Interviewer: What is the target?

Designer: The Por secretion system C-terminal sorting domain from Raineya orbicola. Every structure and outcome we discuss is computed by prediction, and none is measured.

Interviewer: The target sequence is: MYNPVLENWAVERVYPNPAQNKANIDLVALFDENYTIKLFNLQGIEMYEQKGSINKGFNQIEVQFGNNLPKGTYLLLLTTPSQMYQHKLIVQ

The starting binder, a 65-residue minibinder, is: DLATGNVSPETARRLRQIIGALTLILVALYAAEDASTSRRARREIRRAIAETREVLGAIVDLIPN

Backbone model:
Amino acid sequence: MYNPVLENWAVERVYPNPAQNKANIDLVALFDENYTIKLFNLQGIEMYEQKGSINKGFNQIEVQFGNNLPKGTYLLLLTTPSQMYQHKLIVQ
Amino acid sequence: DLATGNVSPETARRLRQIIGALTLILVALYAAEDASTSRRARREIRRAIAETREVLGAIVDLIPN
């Protein structure tokens, strides 16, 4: 267990997983920031991108990657200027 | 009271540590909810989640902008 101090935001959960055409990220933030979400396939190719805002307090980000994303395993990368978070997302 | 938003750097650091710990508790509670097959247990876990998120939100409000 490493440092539990929250820098700027922390992810509570990513769901559903597996997902079909969208997934949600619940997170808590200490400050407002702009985010970028990317989905990469296992070859490291970016297949989806979404941008938006995180507000102080609780946030639910709906990642609307749609029905045209090939089924498989993706790396979900959530970034802001301050930090990043990675999550394995299975699309079915 | 800390509601005015003028907290010392030391107090702000301690509040951020508490927020971090509560977030880890939430992650564990969501995992427990997903693993549970009992409707009664899931209901109690959801209640614990709601209470934890309420406290977490209140503490976040104490952190200066």

Where does it sit?

Designer: Its two helices lie across target strands bearing Ala10 to Arg13, Val28 and Phe58, and neighboring loops bearing Pro4 to Glu7, Leu30 and Lys56.

Interviewer: The first candidate swaps binder threonine 23 to phenylalanine and arginine 53 to isoleucine. Thr23, on the first helix, touches target Ala10; Arg53, on the second, salt-bridges target Glu12 and touches Phe58. Is it predicted to bind more strongly?

Designer: No, far more weakly, with no reliable pose. Losing the salt bridge is a plausible cause, but the two swaps can't be separated here.

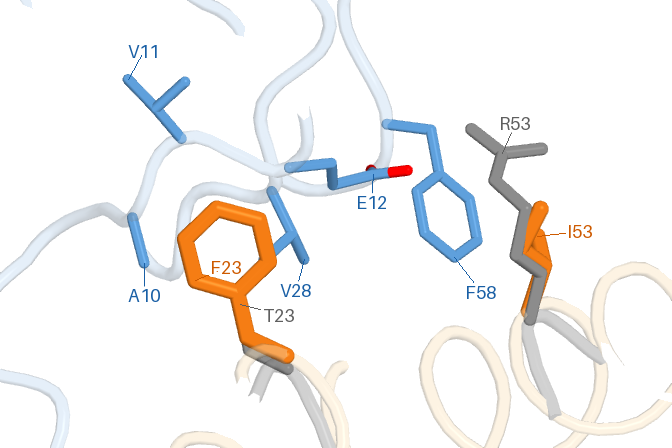
Threonine 23 to phenylalanine and arginine 53 to isoleucine, overlaid on the earlier pose near target Ala10, Glu12 and Phe58, with old side chains gray, new ones orange and target residues blue. Each close-up shows one of several predicted models, with close polar atoms joined by dashes; the discussion ignores those that don't recur across predictions.

Interviewer: The binder's terminal Asn65 hydrogen-bonds to target Lys56. Is asparagine 65 to leucine a predicted improvement or regression?

Designer: A large regression, without a trustworthy placement. Leucine's side chain cannot hydrogen-bond, which may loosen the tail's hold.

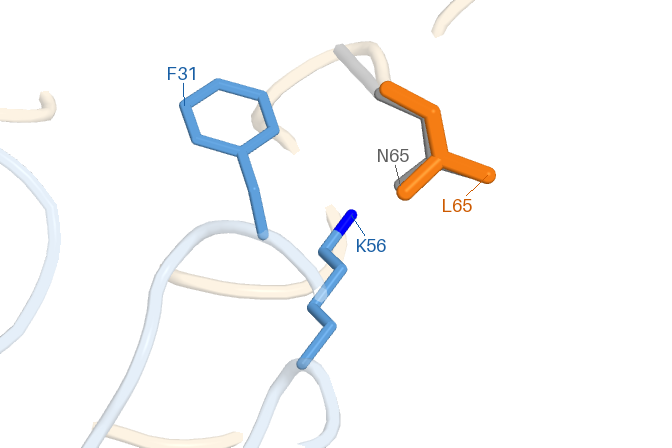
Asparagine 65 to leucine, with target Phe31 and Lys56.

Interviewer: On the binder's first helix, Gln17 touches target Val5, and Tyr30 lies against target Glu12 and Arg13. Do glutamine 17 to arginine and tyrosine 30 to arginine damage predicted binding?

Designer: They don't; it improves, and this becomes the working design. Arg30 keeps both neighbors and salt-bridges Glu12, perhaps outweighing repulsion from Arg13. Arg17 finds no lasting contact, and binder Arg16 loses its hydrogen bonds to target Leu6. The new bridge is the likeliest explanation, though neither swap is isolated.

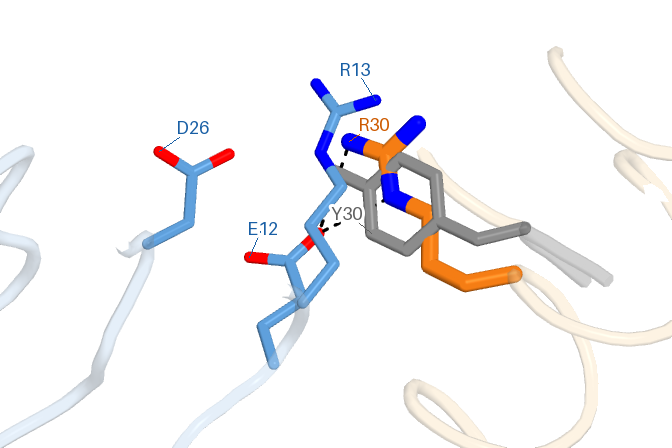
Tyrosine 30 to arginine, with target Glu12, Arg13 and Asp26.

Interviewer: Binder Arg16, also on that helix, now rests on target Leu30 and Phe31. Would arginine 16 to serine be a predicted gain or loss?

Designer: A heavy loss. Serine hydrogen-bonds to the target's Leu6 backbone but gives up both hydrophobic neighbors. It is probably too short to cover them.

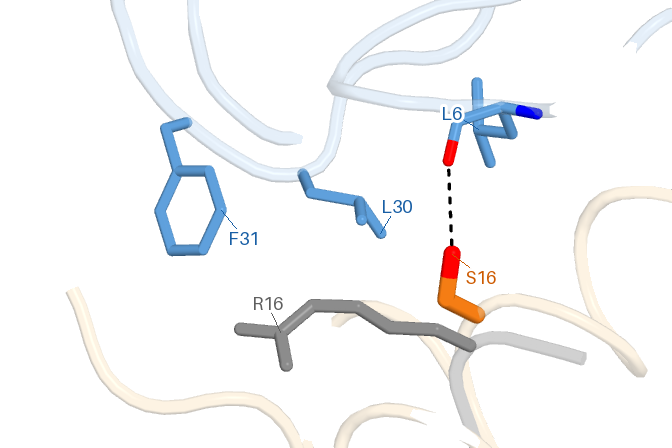
Arginine 16 to serine, with target Leu6, Leu30 and Phe31.

Interviewer: Binder Arg53 still meets target Glu12 and Phe58. What is the expected outcome of arginine 53 to histidine?

Designer: Probably much diminished binding, and no dependable pose emerges. Histidine is shorter and mostly uncharged, so it likely cannot sustain the salt bridge.

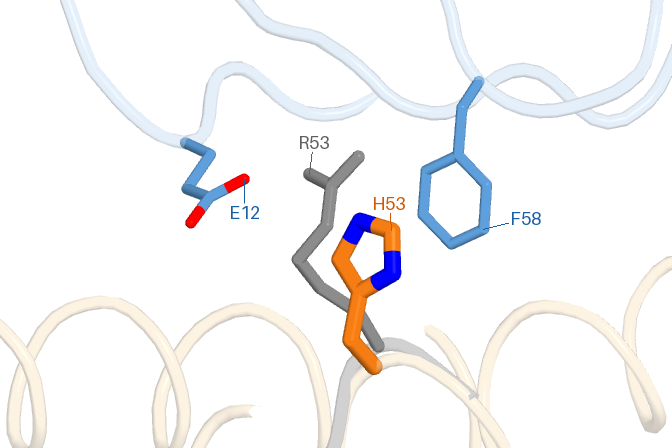
Arginine 53 to histidine, with target Glu12 and Phe58.

Interviewer: Binder Arg16 covers target Leu30 and Phe31, while Asp61, on the second helix, grazes target Lys56. What's the predicted verdict on arginine 16 to tyrosine with aspartate 61 to phenylalanine?

Designer: Unfavorable: weaker binding. Tyr16 touches Leu6 and Leu30, and Phe61 meets Lys56 and Gly57. But binder Thr23 leaves target Ala10 and binder Ile63 leaves target Phe31, so the rings may gain local contact at the expense of overall fit.

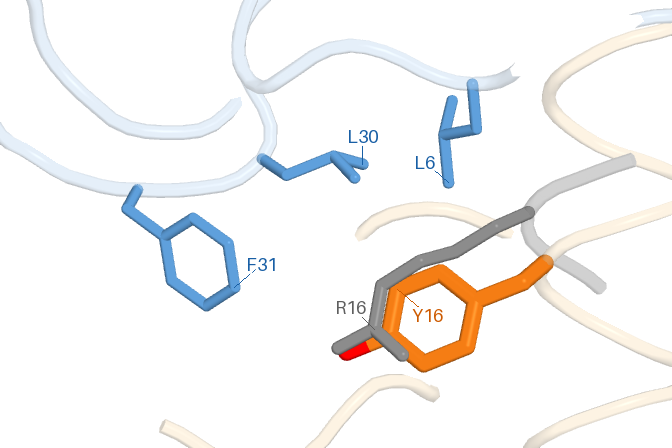
Arginine 16 to tyrosine, with target Leu6, Leu30 and Phe31.

Interviewer: Next are arginine 17 to lysine and alanine 21 to proline. Binder Arg17 has no regular partner, and Ala21 just brushes target Pro4. Does this candidate bind more strongly in the model?

Designer: No, much more weakly. Neither new residue holds a contact, and Ile63 loses Phe31. Proline disrupts a helix's backbone hydrogen bonding, making it the likelier, though unproven, cause.

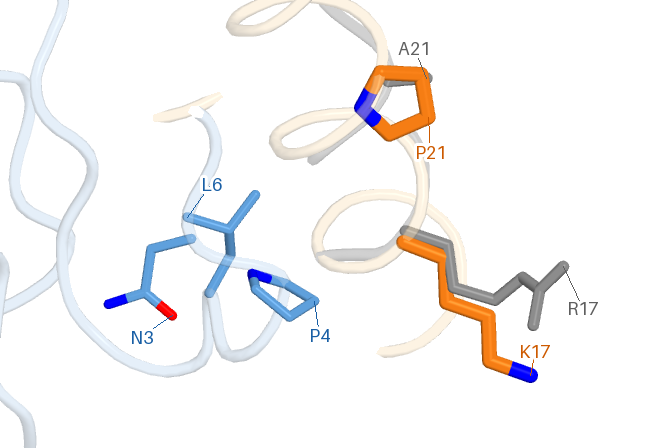
Arginine 17 to lysine and alanine 21 to proline, with target Asn3, Pro4 and Leu6.

Interviewer: On the binder's second helix, Ile49 skims target Glu12, which Arg53 bridges. Are isoleucine 49 to tyrosine and arginine 53 to lysine a predicted improvement or regression?

Designer: A steep regression. Tyr49 hydrogen-bonds to Glu12, but Lys53 touches only Phe58, and binder Arg30 stops packing against Glu12. Positive charge alone may not replace arginine's reach and forked tip, although tyrosine could also be crowding the site.

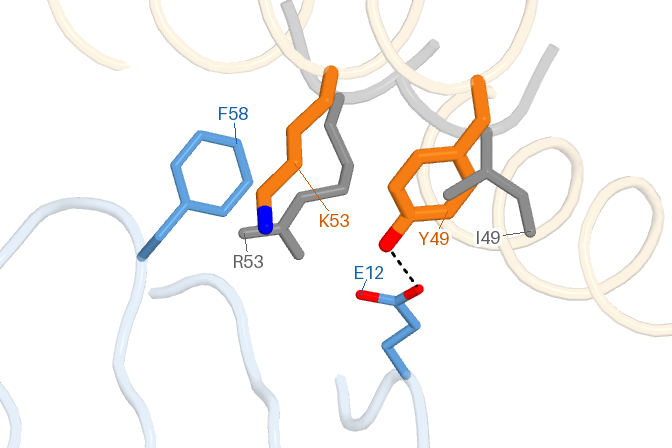
Isoleucine 49 to tyrosine and arginine 53 to lysine, with target Glu12 and Phe58.

Interviewer: Binder Ile19, on the first helix, touches target Leu30; Leu56, on the second, sits on target Val28 and Phe58. Do isoleucine 19 to tyrosine and leucine 56 to phenylalanine harm modelled binding?

Designer: They do; it suffers. Tyr19 touches Val28 and Leu30 and hydrogen-bonds to Val28's backbone, Phe56 keeps leucine's partners, and Ile63 loses Phe31. Two rings converging on Val28 may be too bulky.

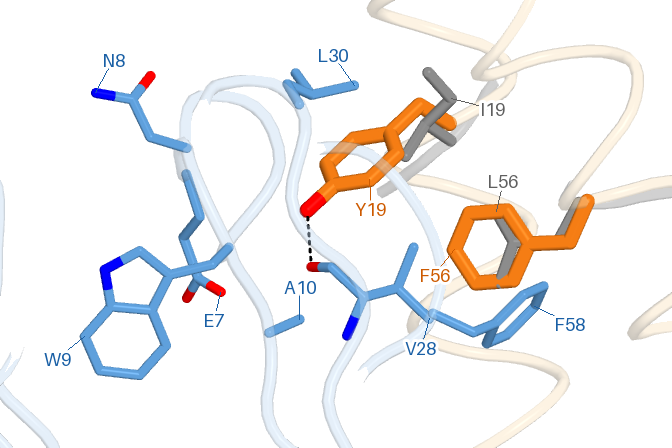
Isoleucine 19 to tyrosine and leucine 56 to phenylalanine, with target Val28, Leu30 and Phe58.

Interviewer: Binder Arg30 bridges target Glu12, and Leu56 covers Val28 and Phe58. Would arginine 30 to tyrosine with leucine 56 to phenylalanine be a computed gain or loss?

Designer: A large loss, leaving the pose uncertain. The starting design tolerates Tyr30, so the trouble may be added bulk at 56 combined with the missing bridge.

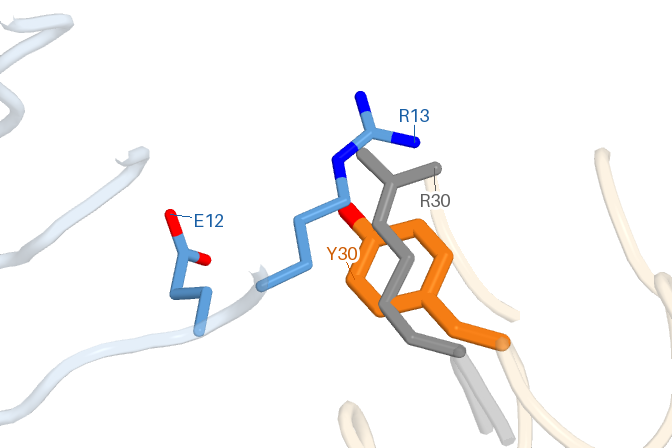
Arginine 30 to tyrosine, with target Glu12 and Arg13.

Interviewer: Binder Val60, on the second helix, touches target Leu30 and Lys56, and Arg16 shares Leu30. What do you expect from arginine 16 to lysine with valine 60 to threonine?

Designer: Probably diminished binding. Lys16 keeps Leu30 but loses Phe31. Thr60 makes a backbone hydrogen bond with Lys56 but loses Leu30. Contacts with target Tyr2 and Ala10 also go. Thinner hydrophobic cover could explain it, from either swap.

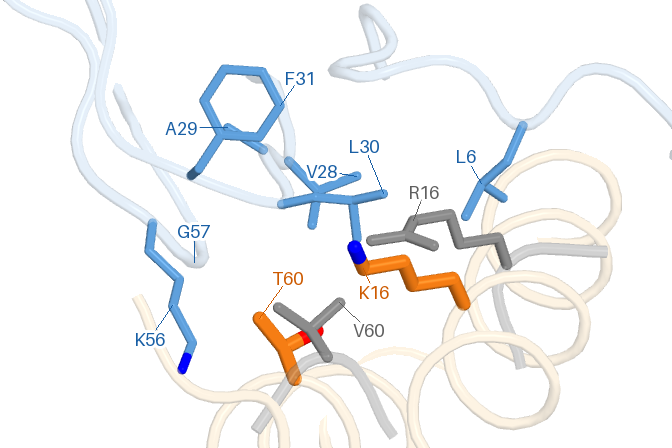
Valine 60 to threonine and arginine 16 to lysine, with target Leu30, Phe31 and Lys56.

Interviewer: What's the predicted verdict on arginine 53 to isoleucine by itself, at the position facing target Glu12 and Phe58?

Designer: Very unfavorable: far weaker binding. The binder adopts a different pose, with Ile53 against target Gln43. That suggests Arg53 helps hold it at this site.

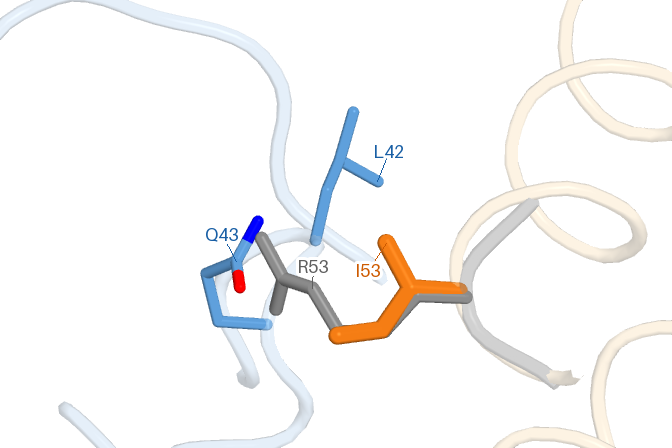
Arginine 53 to isoleucine, with the two binders superimposed near target Leu42 and Gln43.

Interviewer: Binder Ile19 leans on target Leu30. Is isoleucine 19 to valine predicted to bind more strongly?

Designer: No, about equally, so the working design stays. Val19 touches Leu6 and Leu30, while Ile63 loses Phe31. A slightly smaller hydrophobic side chain seems sufficient.

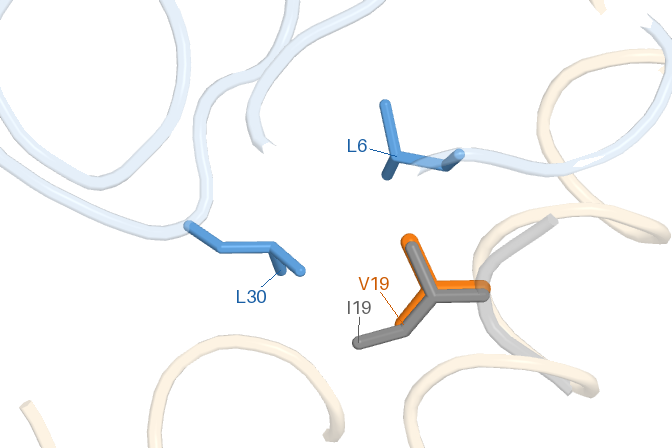
Isoleucine 19 to valine, with target Leu6 and Leu30.

Interviewer: Binder Thr23 contacts target Ala10. Is threonine 23 to histidine an improvement or a regression in the prediction?

Designer: An improvement, and it joins the working design. His23 touches Ala10 and Val11 and hydrogen-bonds to Val11's backbone. Its polar ring probably reaches a strand backbone group that threonine cannot. Elsewhere, binder Arg16 gains target Val5, and binder Leu24 loses target Tyr2.

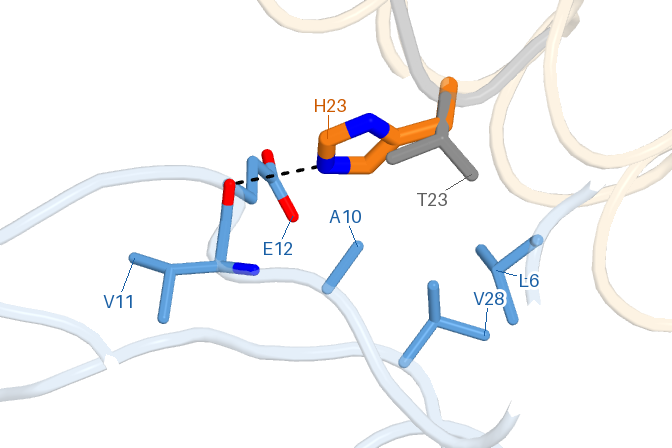
Threonine 23 to histidine, with target Ala10, Val11 and Glu12.

Interviewer: Binder Thr4 sits in a loop with no consistent target contact. Does threonine 4 to asparagine hurt predicted binding?

Designer: It doesn't; binding is stable. Asn4 also stays clear of the target, which likely explains the indifference. The working design keeps threonine.

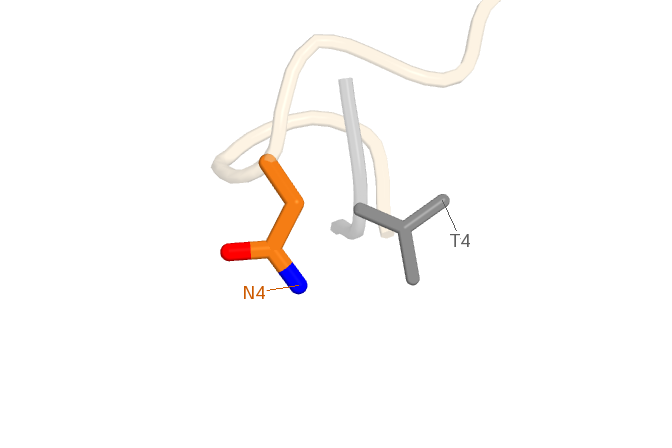
Threonine 4 to asparagine, with no target residue close enough to draw.

Interviewer: Binder Arg53 continues to pair with target Glu12 beside Phe58. Would arginine 53 to methionine be a modelled gain or loss?

Designer: A severe loss. Met53 keeps Phe58 but cannot form the bridge, and a new hydrogen bond from binder Arg17 to the target's Asn3 backbone doesn't compensate. Length and packing apparently aren't enough.

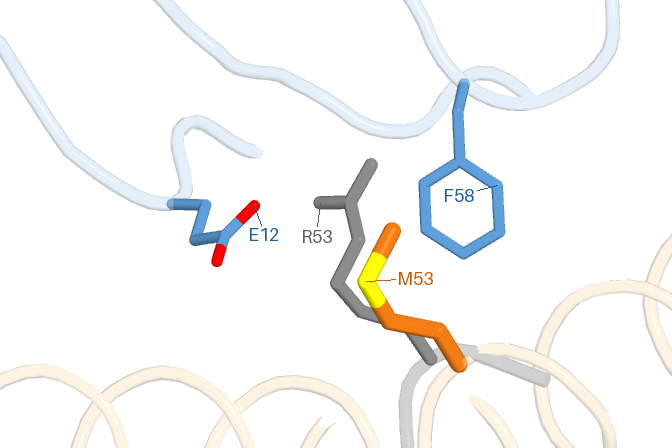
Arginine 53 to methionine, with target Glu12 and Phe58.

Interviewer: Binder Val60 lies against target Leu30 and Lys56. What is the expected outcome of valine 60 to glutamate?

Designer: Probably sharply diminished binding, with no credible pose. Glutamate could in principle pair with Lys56, but burying a charge against Leu30 likely costs more.

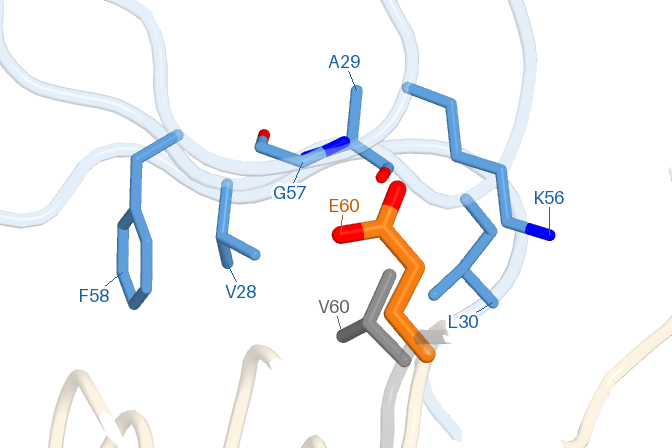
Valine 60 to glutamate, overlaid on the earlier pose near target Val28, Leu30 and Lys56.

Interviewer: Binder Ile19 now touches target Leu6 and Leu30, while Ile59, on the second helix, has no persistent target contact. What's the predicted verdict on isoleucine 19 to alanine with isoleucine 59 to valine?

Designer: Favorable: stronger binding, and both enter the working design. Ala19 keeps only Leu6, Val59 still has no partner, and Ile63 loses Phe31. The contacts don't explain the gain. Smaller side chains may let the helices settle better, but neither swap can take the credit.

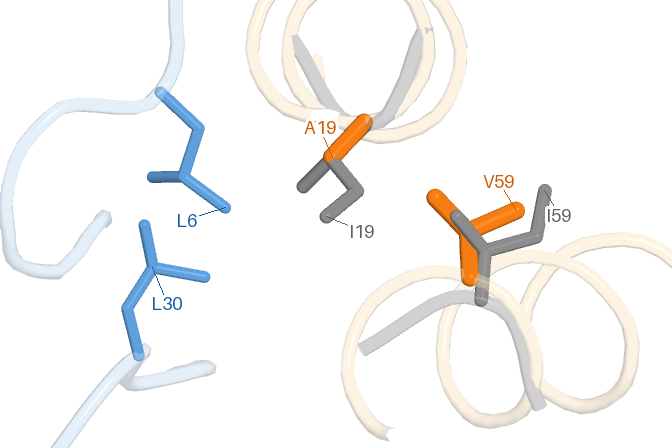
Isoleucine 19 to alanine and isoleucine 59 to valine, with target Leu6 and Leu30.

Interviewer: Which design is best overall?

Designer: That one, carrying Arg17, Ala19, His23, Arg30 and Val59. It is predicted to bind far better than the start, with a confidently modelled interface.

Its sequence is: DLATGNVSPETARRLRRIAGALHLILVALRAAEDASTSRRARREIRRAIAETREVLGAVVDLIPN

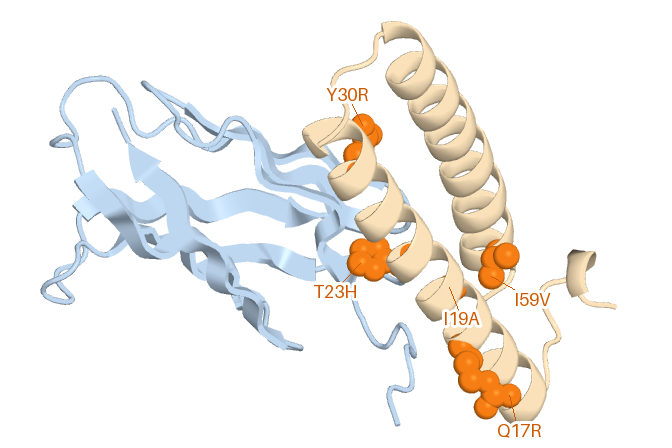
The final complex, with the target pale blue, the binder pale orange and side chains that differ from the start as orange spheres.

Interviewer: What does this target want from a binder?

Designer: The predictions favor arginines at binder positions 53 and 30 converging on target Glu12. Arg53 has the clearest support, since every candidate replacing it fares far worse. They also favor histidine at 23, bonding to the target's Val11 backbone, and long Arg16 lying over target Leu6 and Leu30.

Around target Val28, Leu30 and Phe58, they favor modest aliphatic side chains, such as binder Leu56 and Val60, with a small residue nearby at 19. Polar Asn65 is worth keeping, though its bond to target Lys56 is absent from the final model.

They disfavor serine at 16, glutamate at 60 and leucine at 65. From paired swaps, and so less certainly, they also argue against proline within the first helix and aromatic rings crowding positions 19 and 56.